A serine in an Asp-Ser-Leu motif, the usual attachment point for phosphopantetheine in carrier domains, marked the site on the target, a carrier domain-containing protein from Actinomycetes. All structures and binding effects described here were computed, and experiments would be needed to confirm them.

Target sequence: MITVVSDEVVRTTTLDIIVDELELDIEPADVDVDADLIDVYGADSLGLIQVLARVNKQLSIRVPREQVVDLRTVTLLVQRIIEIRDGKGADQ

Starting antibody Fv: VH: QVQLQQSGPELVRPGVSVKISCKGSGYNFTKGQLHWVKQSHAKSLEWIGVFYLRRGDANYNQKFKGRATMTVDKSSSTAYMELARLTSEDSAIYYCARMRVNPKKYQLTFYWGQGTSVTVSS VL: DIVLTQSPASLAVSLGQRATISCRASESSILLLLALMNWFQQKPGQPPKLLISARSRLQSGVPARFIGSGSGTDFSLNIHPVEEDDTAMYFCQQSFDRIWTFGGGTKLEIK

Predicted starting complex, target first:
Amino acid sequence: MITVVSDEVVRTTTLDIIVDELELDIEPADVDVDADLIDVYGADSLGLIQVLARVNKQLSIRVPREQVVDLRTVTLLVQRIIEIRDGKGADQ
Amino acid sequence: QVQLQQSGPELVRPGVSVKISCKGSGYNFTKGQLHWVKQSHAKSLEWIGVFYLRRGDANYNQKFKGRATMTVDKSSSTAYMELARLTSEDSAIYYCARMRVNPKKYQLTFYWGQGTSVTVSS
Amino acid sequence: DIVLTQSPASLAVSLGQRATISCRASESSILLLLALMNWFQQKPGQPPKLLISARSRLQSGVPARFIGSGSGTDFSLNIHPVEEDDTAMYFCQQSFDRIWTFGGGTKLEIK
């Protein structure tokens, strides 16, 4: 039986990965999920690609790396992960 | 409030090592990034490397790899940068810098130590 | 490796006029990471101070007469109008894969 990860697990896992991978000096709960990860949190494309790689490793949800330029907030990234989990937007 | 206090000036002979300290107050050294930067007498800035506080490891500029060693003593909130085999070209001001994210202003910022002058004299 | 070529090396500008400082990143395998050019000001005897992050985001307490712009490999800092307090060294800086690179610096003097 395959267990589908909940929206909350997606959000908490993604936040933990972002804080860890970008080496942020804040707690996951203090991340502004609507702030631009590049402009506010200093992410670069390589850092965001590595976030997506760790999401795939931990959640088995692969976001295509070419989408990284459009996924500049935690909210957008989590929405995209949930869409792929649900079988939507994977064809896009 | 974050403050970084660096150790005082060093006058050393060529061929020896110097170890510079950078003590933080107003926050602990449990996570985030601590950078080290050299400023030569020509005023140019050179990045030495970064220490990743949560992971406990460092990434060095290749120019300094093998000569620079960055460490942190978390119990005293003190970072160290040791530079070995000094020459006159290492005479410079050395800074530590802490990268911070201000969640209320949605901006990166950096807090710098006051600098440590190192003079290598024959 | 990224090299930042900053120009001019020295600039003297009359009070109230415009100062323009250019910074060009060398070509390298840069992904679509377009907005990590930072600008630092350094006054004598002080550490560098961040003025602008992410190409154009003004730091708290920095006057709006400091304007960062650019894209791709070509970036600039404009100061208009210049004031006496603007006499300083200015550095562009970029972070890529957590490696910092600095431009060579520009000395700005007010006539």

Heavy- and light-chain residues carry the prefixes H: and L:, target residues have none, and numbering is sequential along each chain. In the starting design, the heavy chain faced an acidic stretch from Asp20 to Glu27 and reached Val40 and Tyr41. The light chain lay mainly over Ile38, Asp39 and the motif, Asp44 to Leu46. Each variant was made from, and compared with, the best design so far, termed the working design.

The first variant combined L:p.Leu31Phe, L:p.Arg57Lys and L:p.Phe96Asp, and scored below the starting design. The original residues had rested against Ser45, rested against Asp39 and grazed Asp44, respectively. The variant could not be placed reliably, and no single substitution could be blamed.

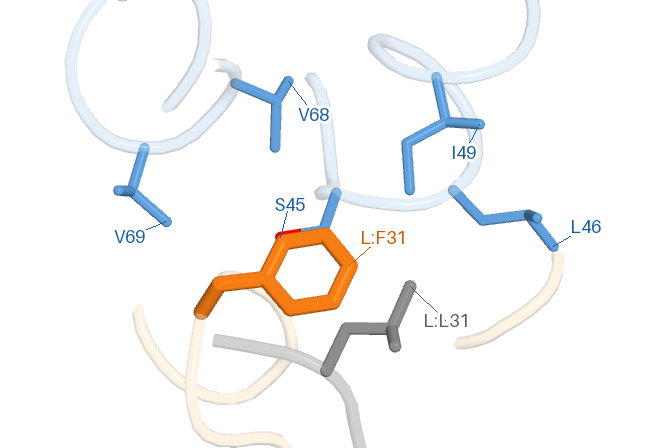
L:p.Leu31Phe overlaid on the earlier pose near Ser45, Leu46 and Ile49, with the old side chain gray, the new one orange and target residues blue. The close-ups each come from a single predicted structure, whose polar contacts are dashed; the discussion ignores those that don't recur across predictions.

H:p.Gly32Leu, in CDR-H1, was strongly disfavored by the calculation. The glycine had lain just within reach of Glu23, Leu24 and Asp25. No dependable pose emerged with leucine, perhaps because the closely apposed loops left no room for a side chain.

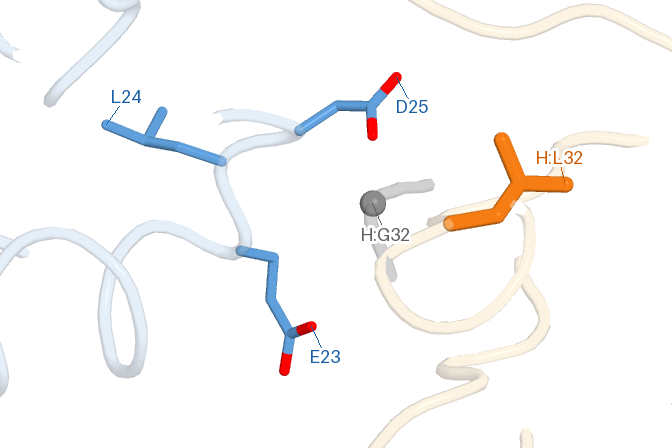
H:p.Gly32Leu overlaid on the earlier pose beside Glu23, Leu24 and Asp25.

With L:p.Leu36Lys in CDR-L1, the ranking hardly moved. Leucine had contacted Ile38 and Asp44. Lysine kept the Ile38 contact, plausibly through its aliphatic stem, but brought its charge close to the similarly charged Arg72, and H:Lys31 lost contact with Ile26. The starting design was retained.

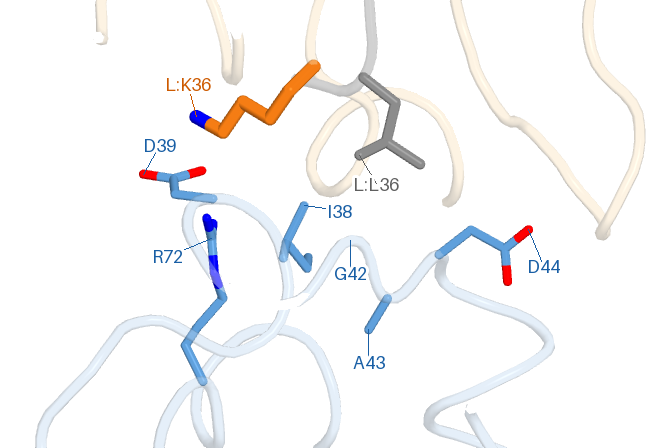
L:p.Leu36Lys with Ile38, Asp44 and Arg72.

L:p.Leu33Val also scored level with the working design and was not kept. Leucine had only brushed Ser45 and valine made no consistent contact, suggesting a peripheral position.

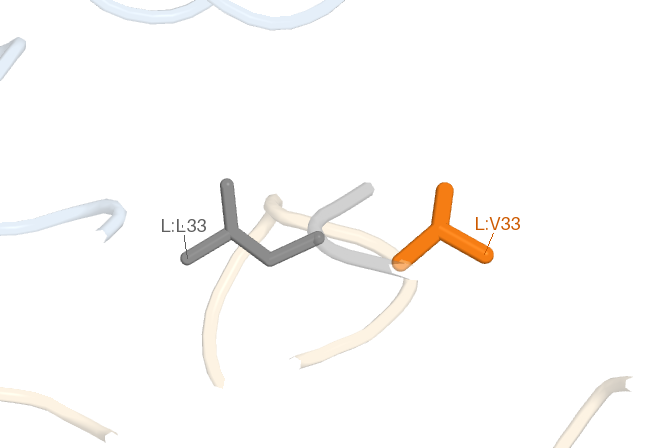
L:p.Leu33Val, with the old binder overlaid on the new pose and no target residue near enough to draw.

H:p.Arg54Gly, in CDR-H2, was computed to be about neutral and was not adopted. The arginine's packing and salt bridge with Asp20 gave way to a hydrogen bond from the glycine backbone to Glu23, and H:Lys31 again released Ile26. The salt bridge therefore appeared dispensable or replaceable.

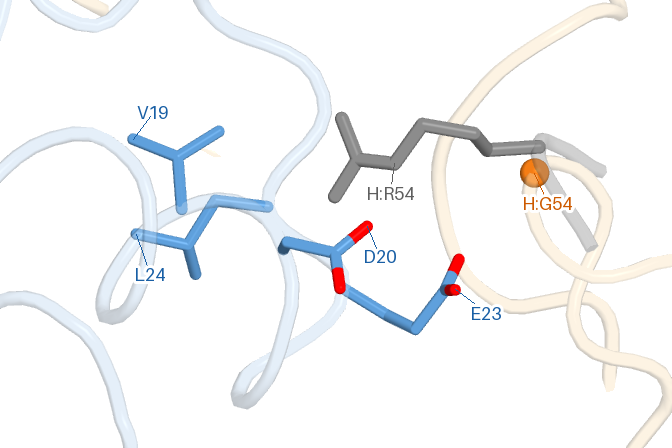
H:p.Arg54Gly near Asp20 and Glu23.

H:p.Lys31Asp was predicted to destabilize the complex severely. Lysine had lain along Asp25 and Ile26, hydrogen-bonded to the Ile26 backbone and formed a salt bridge with Glu27. Aspartate yielded no trustworthy pose, as might be expected for a short, negative side chain facing an acidic loop.

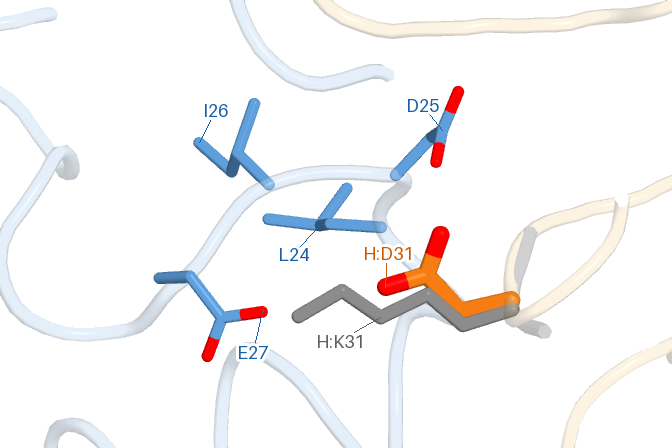
H:p.Lys31Asp overlaid on the earlier pose beside Asp25, Ile26 and Glu27.

Together, H:p.Arg55Pro, L:p.Leu31Tyr and L:p.Leu36Trp ranked far worse than the working design. Proline removed the charge that had paired with Glu23, while large rings replaced the leucines against Ser45 and against Ile38 and Asp44. Lost attraction, backbone strain or crowding could each have contributed, but the placement was too uncertain to distinguish them.

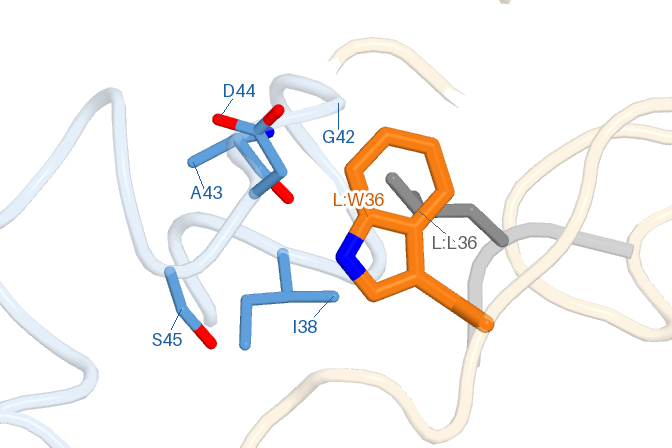
L:p.Leu36Trp with Ile38, Asp44 and Ser45.

The calculation heavily disfavored H:p.Leu108Gly, in CDR-H3. Leucine had shared a main-chain hydrogen bond with Val40. Glycine could in principle make the same bond, yet the complex was poorly defined, suggesting that a side chain helped to steady the loop or fill space here.

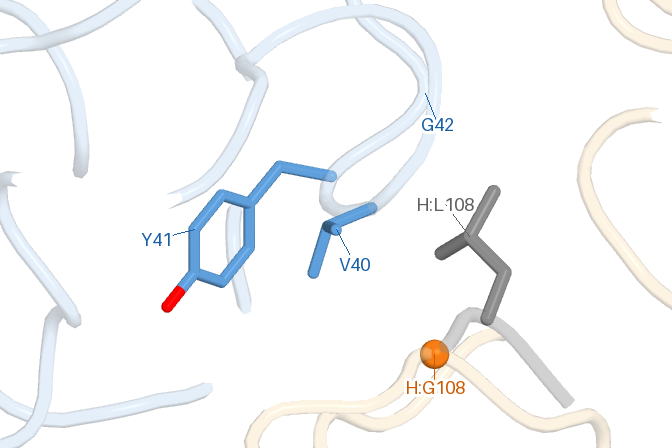
H:p.Leu108Gly near Val40, Tyr41 and Gly42.

L:p.Leu36Asp was computed to be unfavorable. The leucine's contacts with Ile38 and Asp44 had no reliably modelled replacement. Since lysine had been tolerated, the likely problem was a carboxylate near Asp44, on a side chain too short to cover Ile38.

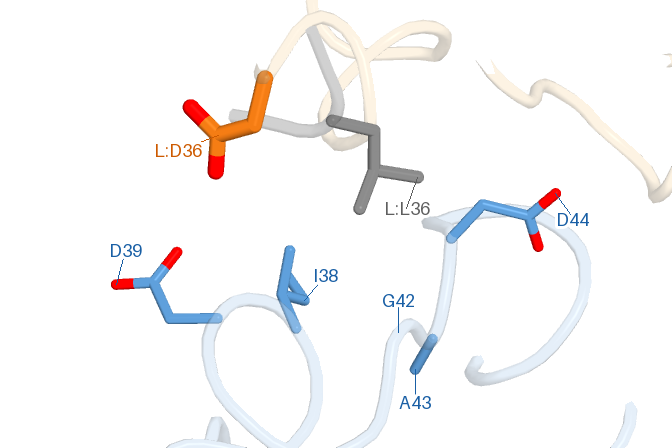
L:p.Leu36Asp with Ile38, Asp39 and Asp44.

A variant carrying H:p.Gln33Arg, H:p.Arg54Thr and L:p.Leu36Asn scored far below the working design. It replaced the glutamine that had hydrogen-bonded to the Leu22 backbone and touched Glu23, along with the partners of Asp20 and Ile38, and its pose was unresolved. Earlier tolerance of glycine made H:Arg54 a less likely cause, although no substitution was isolated.

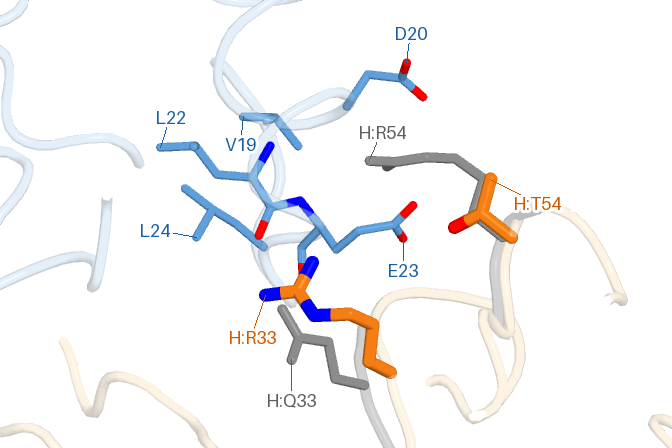
H:p.Gln33Arg and H:p.Arg54Thr overlaid on the earlier pose near Asp20, Leu22 and Glu23.

H:p.Leu108Val left the predicted stability essentially unchanged. Valine preserved the main-chain bond to Val40 and added contact with Tyr41, while H:Val101 reached Leu24. A small branched side chain apparently sufficed where glycine had not, but the starting design remained the working design.

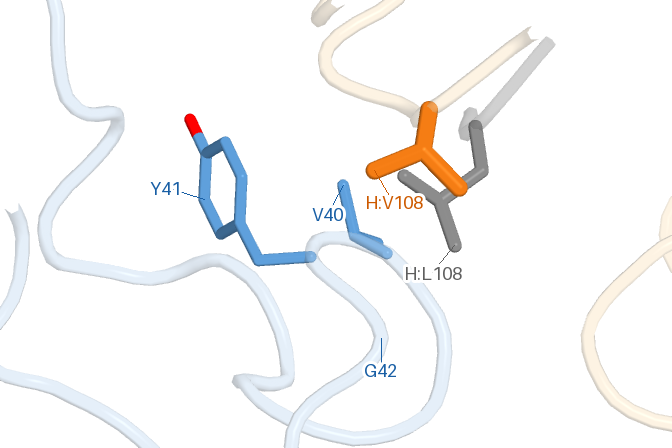
H:p.Leu108Val near Val40, Tyr41 and Gly42.

The combination of H:p.Arg54Lys, L:p.Arg57Val and L:p.Asp97Leu was computed to be highly unfavorable. Lysine conserved the charge that had faced Asp20, whereas valine removed a cation beside Asp39. Leucine replaced a residue that had touched Leu46 and bonded to Asp44 through its backbone. Without a credible pose, the cause remained open.

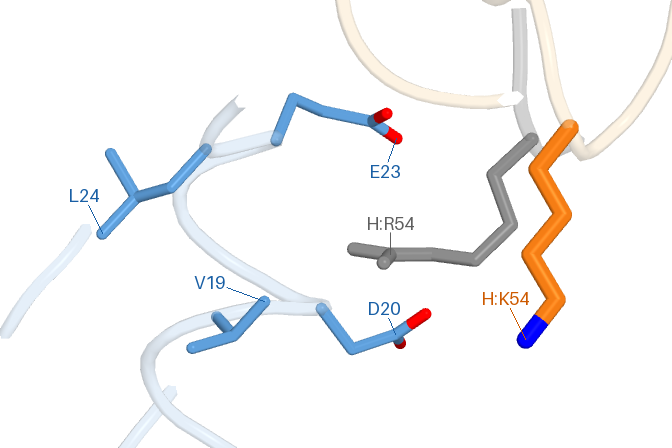
H:p.Arg54Lys overlaid on the earlier pose near Asp20 and Glu23.

H:p.Tyr52Phe, H:p.Arg98Tyr and H:p.Gln107Thr jointly ranked worse. The original residues had, in order, leaned on Glu23, formed a salt bridge with Asp25 and skimmed Val40. Loss of the salt bridge was a plausible cause, but the variant was not confidently positioned and the effects could not be separated.

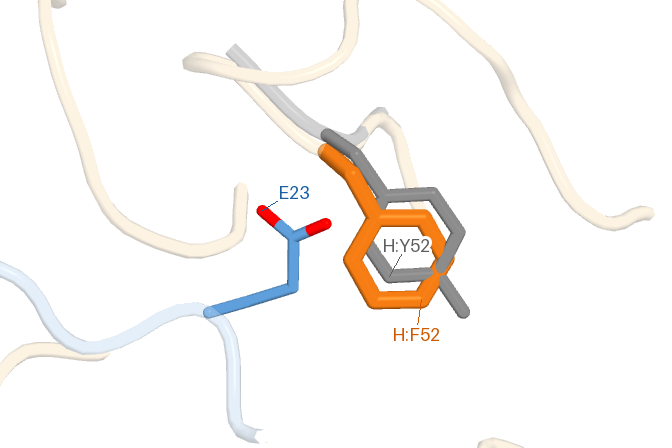
H:p.Tyr52Phe overlaid on the earlier pose beside Glu23.

The set of H:p.Leu53Thr, L:p.Phe96Glu and L:p.Asp97Asn was favored by the calculation and became the working design. H:Thr53 bonded to Glu23 through its backbone, where leucine had made no stable contact, and H:Gly32 gained a similar bond. In CDR-L3, where phenylalanine had only grazed Asp44, L:Glu96 contacted Ser45 and hydrogen-bonded to its backbone and side chain, despite the nearby negative charge of Asp44. L:Asn97 kept the backbone bond to Asp44 and shed a negative charge, but lost contact with Leu46. The new hydrogen bonds may have explained the gain, which belonged to the set as a whole.

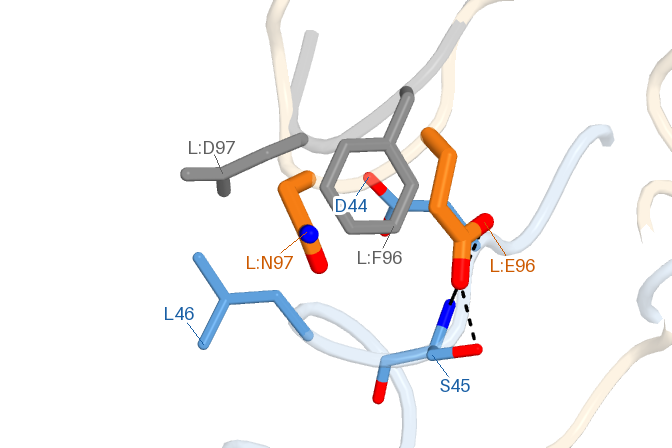
L:p.Asp97Asn and L:p.Phe96Glu with Asp44, Ser45 and Leu46.

H:p.Met99Phe, in CDR-H3, scored above this new working design and was carried forward. Methionine had lightly touched Leu22 through Asp25, and phenylalanine lay just as loosely near Leu24, Asp25, Tyr41 and Gly42. Elsewhere, H:Pro103 gained contact with Ile26, and H:Tyr106 hydrogen-bonded to Asp32 and met Ala35. Backbone bonds from H:Val101 to Asp25 and from H:Leu108 to Val40 were lost. The ring may have reshaped the loop, since its own contacts did not explain the gain.

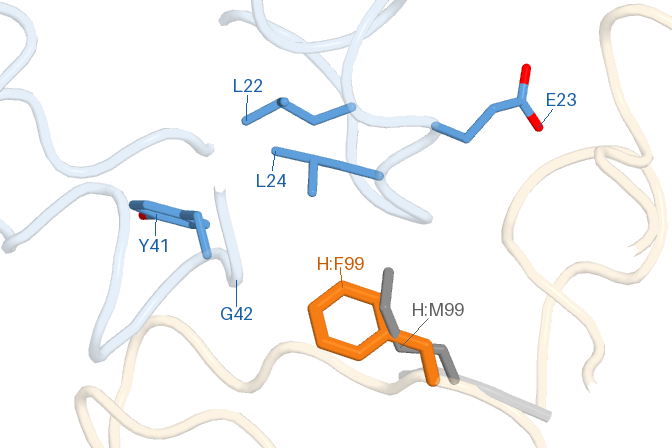
H:p.Met99Phe among Leu22, Leu24, Tyr41 and Gly42.

H:p.Gln33Asn ranked far worse than the working design. Glutamine had hydrogen-bonded to the Leu22 backbone and rested on Glu23, whereas asparagine gave no reliable pose. The same amide, one methylene shorter, probably could not reach that backbone.

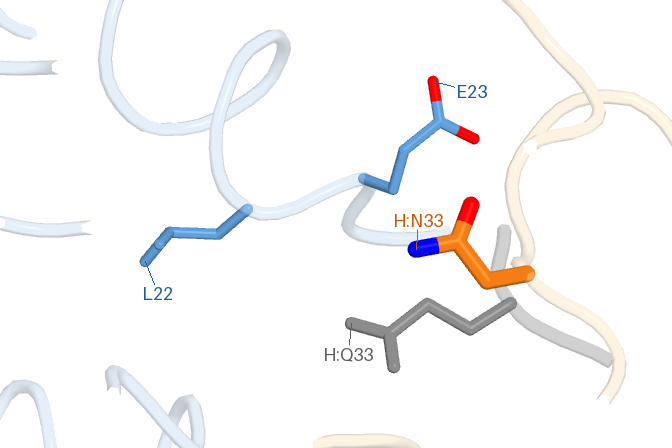
H:p.Gln33Asn overlaid on the earlier pose beside Leu22 and Glu23.

Introducing H:p.Tyr52Phe, H:p.Pro103Asn and L:p.Leu31His was predicted to destabilize the complex. H:Phe52 still met Glu23, and H:Asn103 traded the proline's contact with Ile26 for a hydrogen bond to the Asp30 backbone. L:His31 did not maintain the leucine's contacts with Ser45 and Ile49. The backbone bonds of H:Gly32 and H:Thr53 to Glu23 also disappeared, as did the packing of H:Arg54 against Asp20. These losses presumably outweighed the new bond.

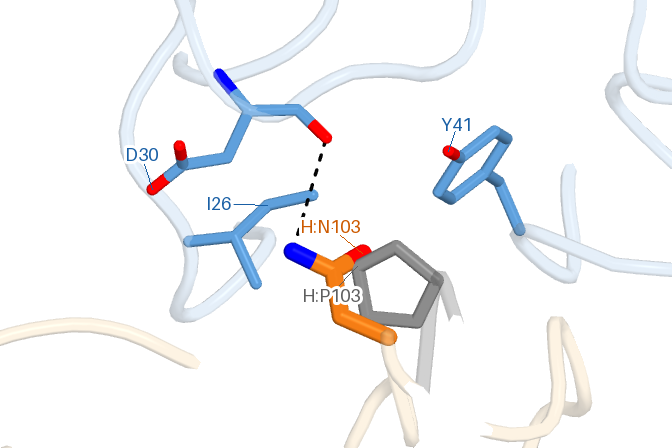
H:p.Pro103Asn near Ile26, Asp30 and Tyr41.

H:p.Leu108Tyr was computed to be favorable and was adopted. Leucine had by then only skirted Ile38, Asp39, Val40 and Gly42. Tyrosine settled against Asp39 and Gly42 and restored the main-chain bond to Val40, although H:Arg55 lost a backbone bond to Glu23 and H:Pro103 left Ile26. Alongside the glycine and valine results, this suggested that the position needed a side chain and that a ring covered the surface better.

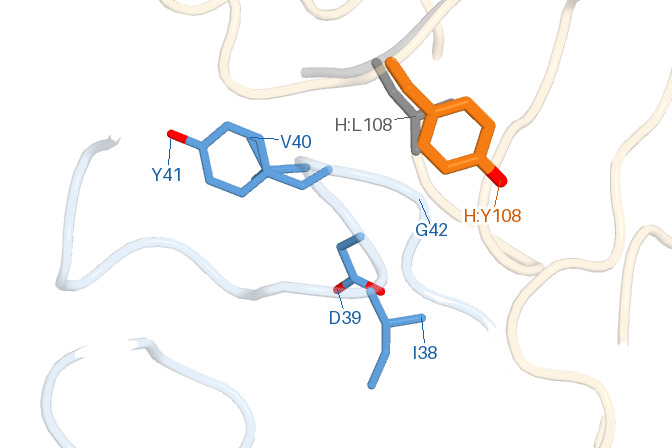
H:p.Leu108Tyr with Asp39, Val40 and Gly42.

This last variant was the best overall, ranking far better than the start with a confidently predicted interface. It carried H:p.Leu53Thr, H:p.Met99Phe, H:p.Leu108Tyr, L:p.Phe96Glu and L:p.Asp97Asn.

Final Fv: VH: QVQLQQSGPELVRPGVSVKISCKGSGYNFTKGQLHWVKQSHAKSLEWIGVFYTRRGDANYNQKFKGRATMTVDKSSSTAYMELARLTSEDSAIYYCARFRVNPKKYQYTFYWGQGTSVTVSS VL: DIVLTQSPASLAVSLGQRATISCRASESSILLLLALMNWFQQKPGQPPKLLISARSRLQSGVPARFIGSGSGTDFSLNIHPVEEDDTAMYFCQQSENRIWTFGGGTKLEIK

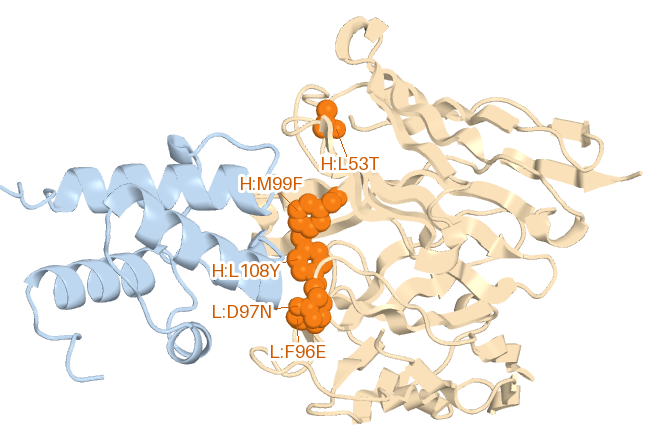
The final complex, with the target pale blue, the binder pale orange and side chains that differ from the start as orange spheres.

Overall, the predictions favored a positive, closely fitted surface against the acidic stretch. Single substitutions supported lysine at H:31 for Glu27, glycine at H:32, and the full length of glutamine at H:33 for the Leu22 backbone. H:Arg98 and H:Arg100 paired with Asp25 and L:Arg98 with Glu21, although none was tested alone, while H:Arg54 was replaceable. Aromatic side chains were preferred at H:99 and H:108, near Asp39 to Gly42. Around the serine motif, the favored design combined leucines at L:31, L:32 and L:36 with polar L:Glu96 and L:Asn97, the latter pair supported only together with H:Thr53. The calculations argued against aspartate at H:31 or L:36, bulk at H:32, a shorter amide at H:33 and glycine at H:108.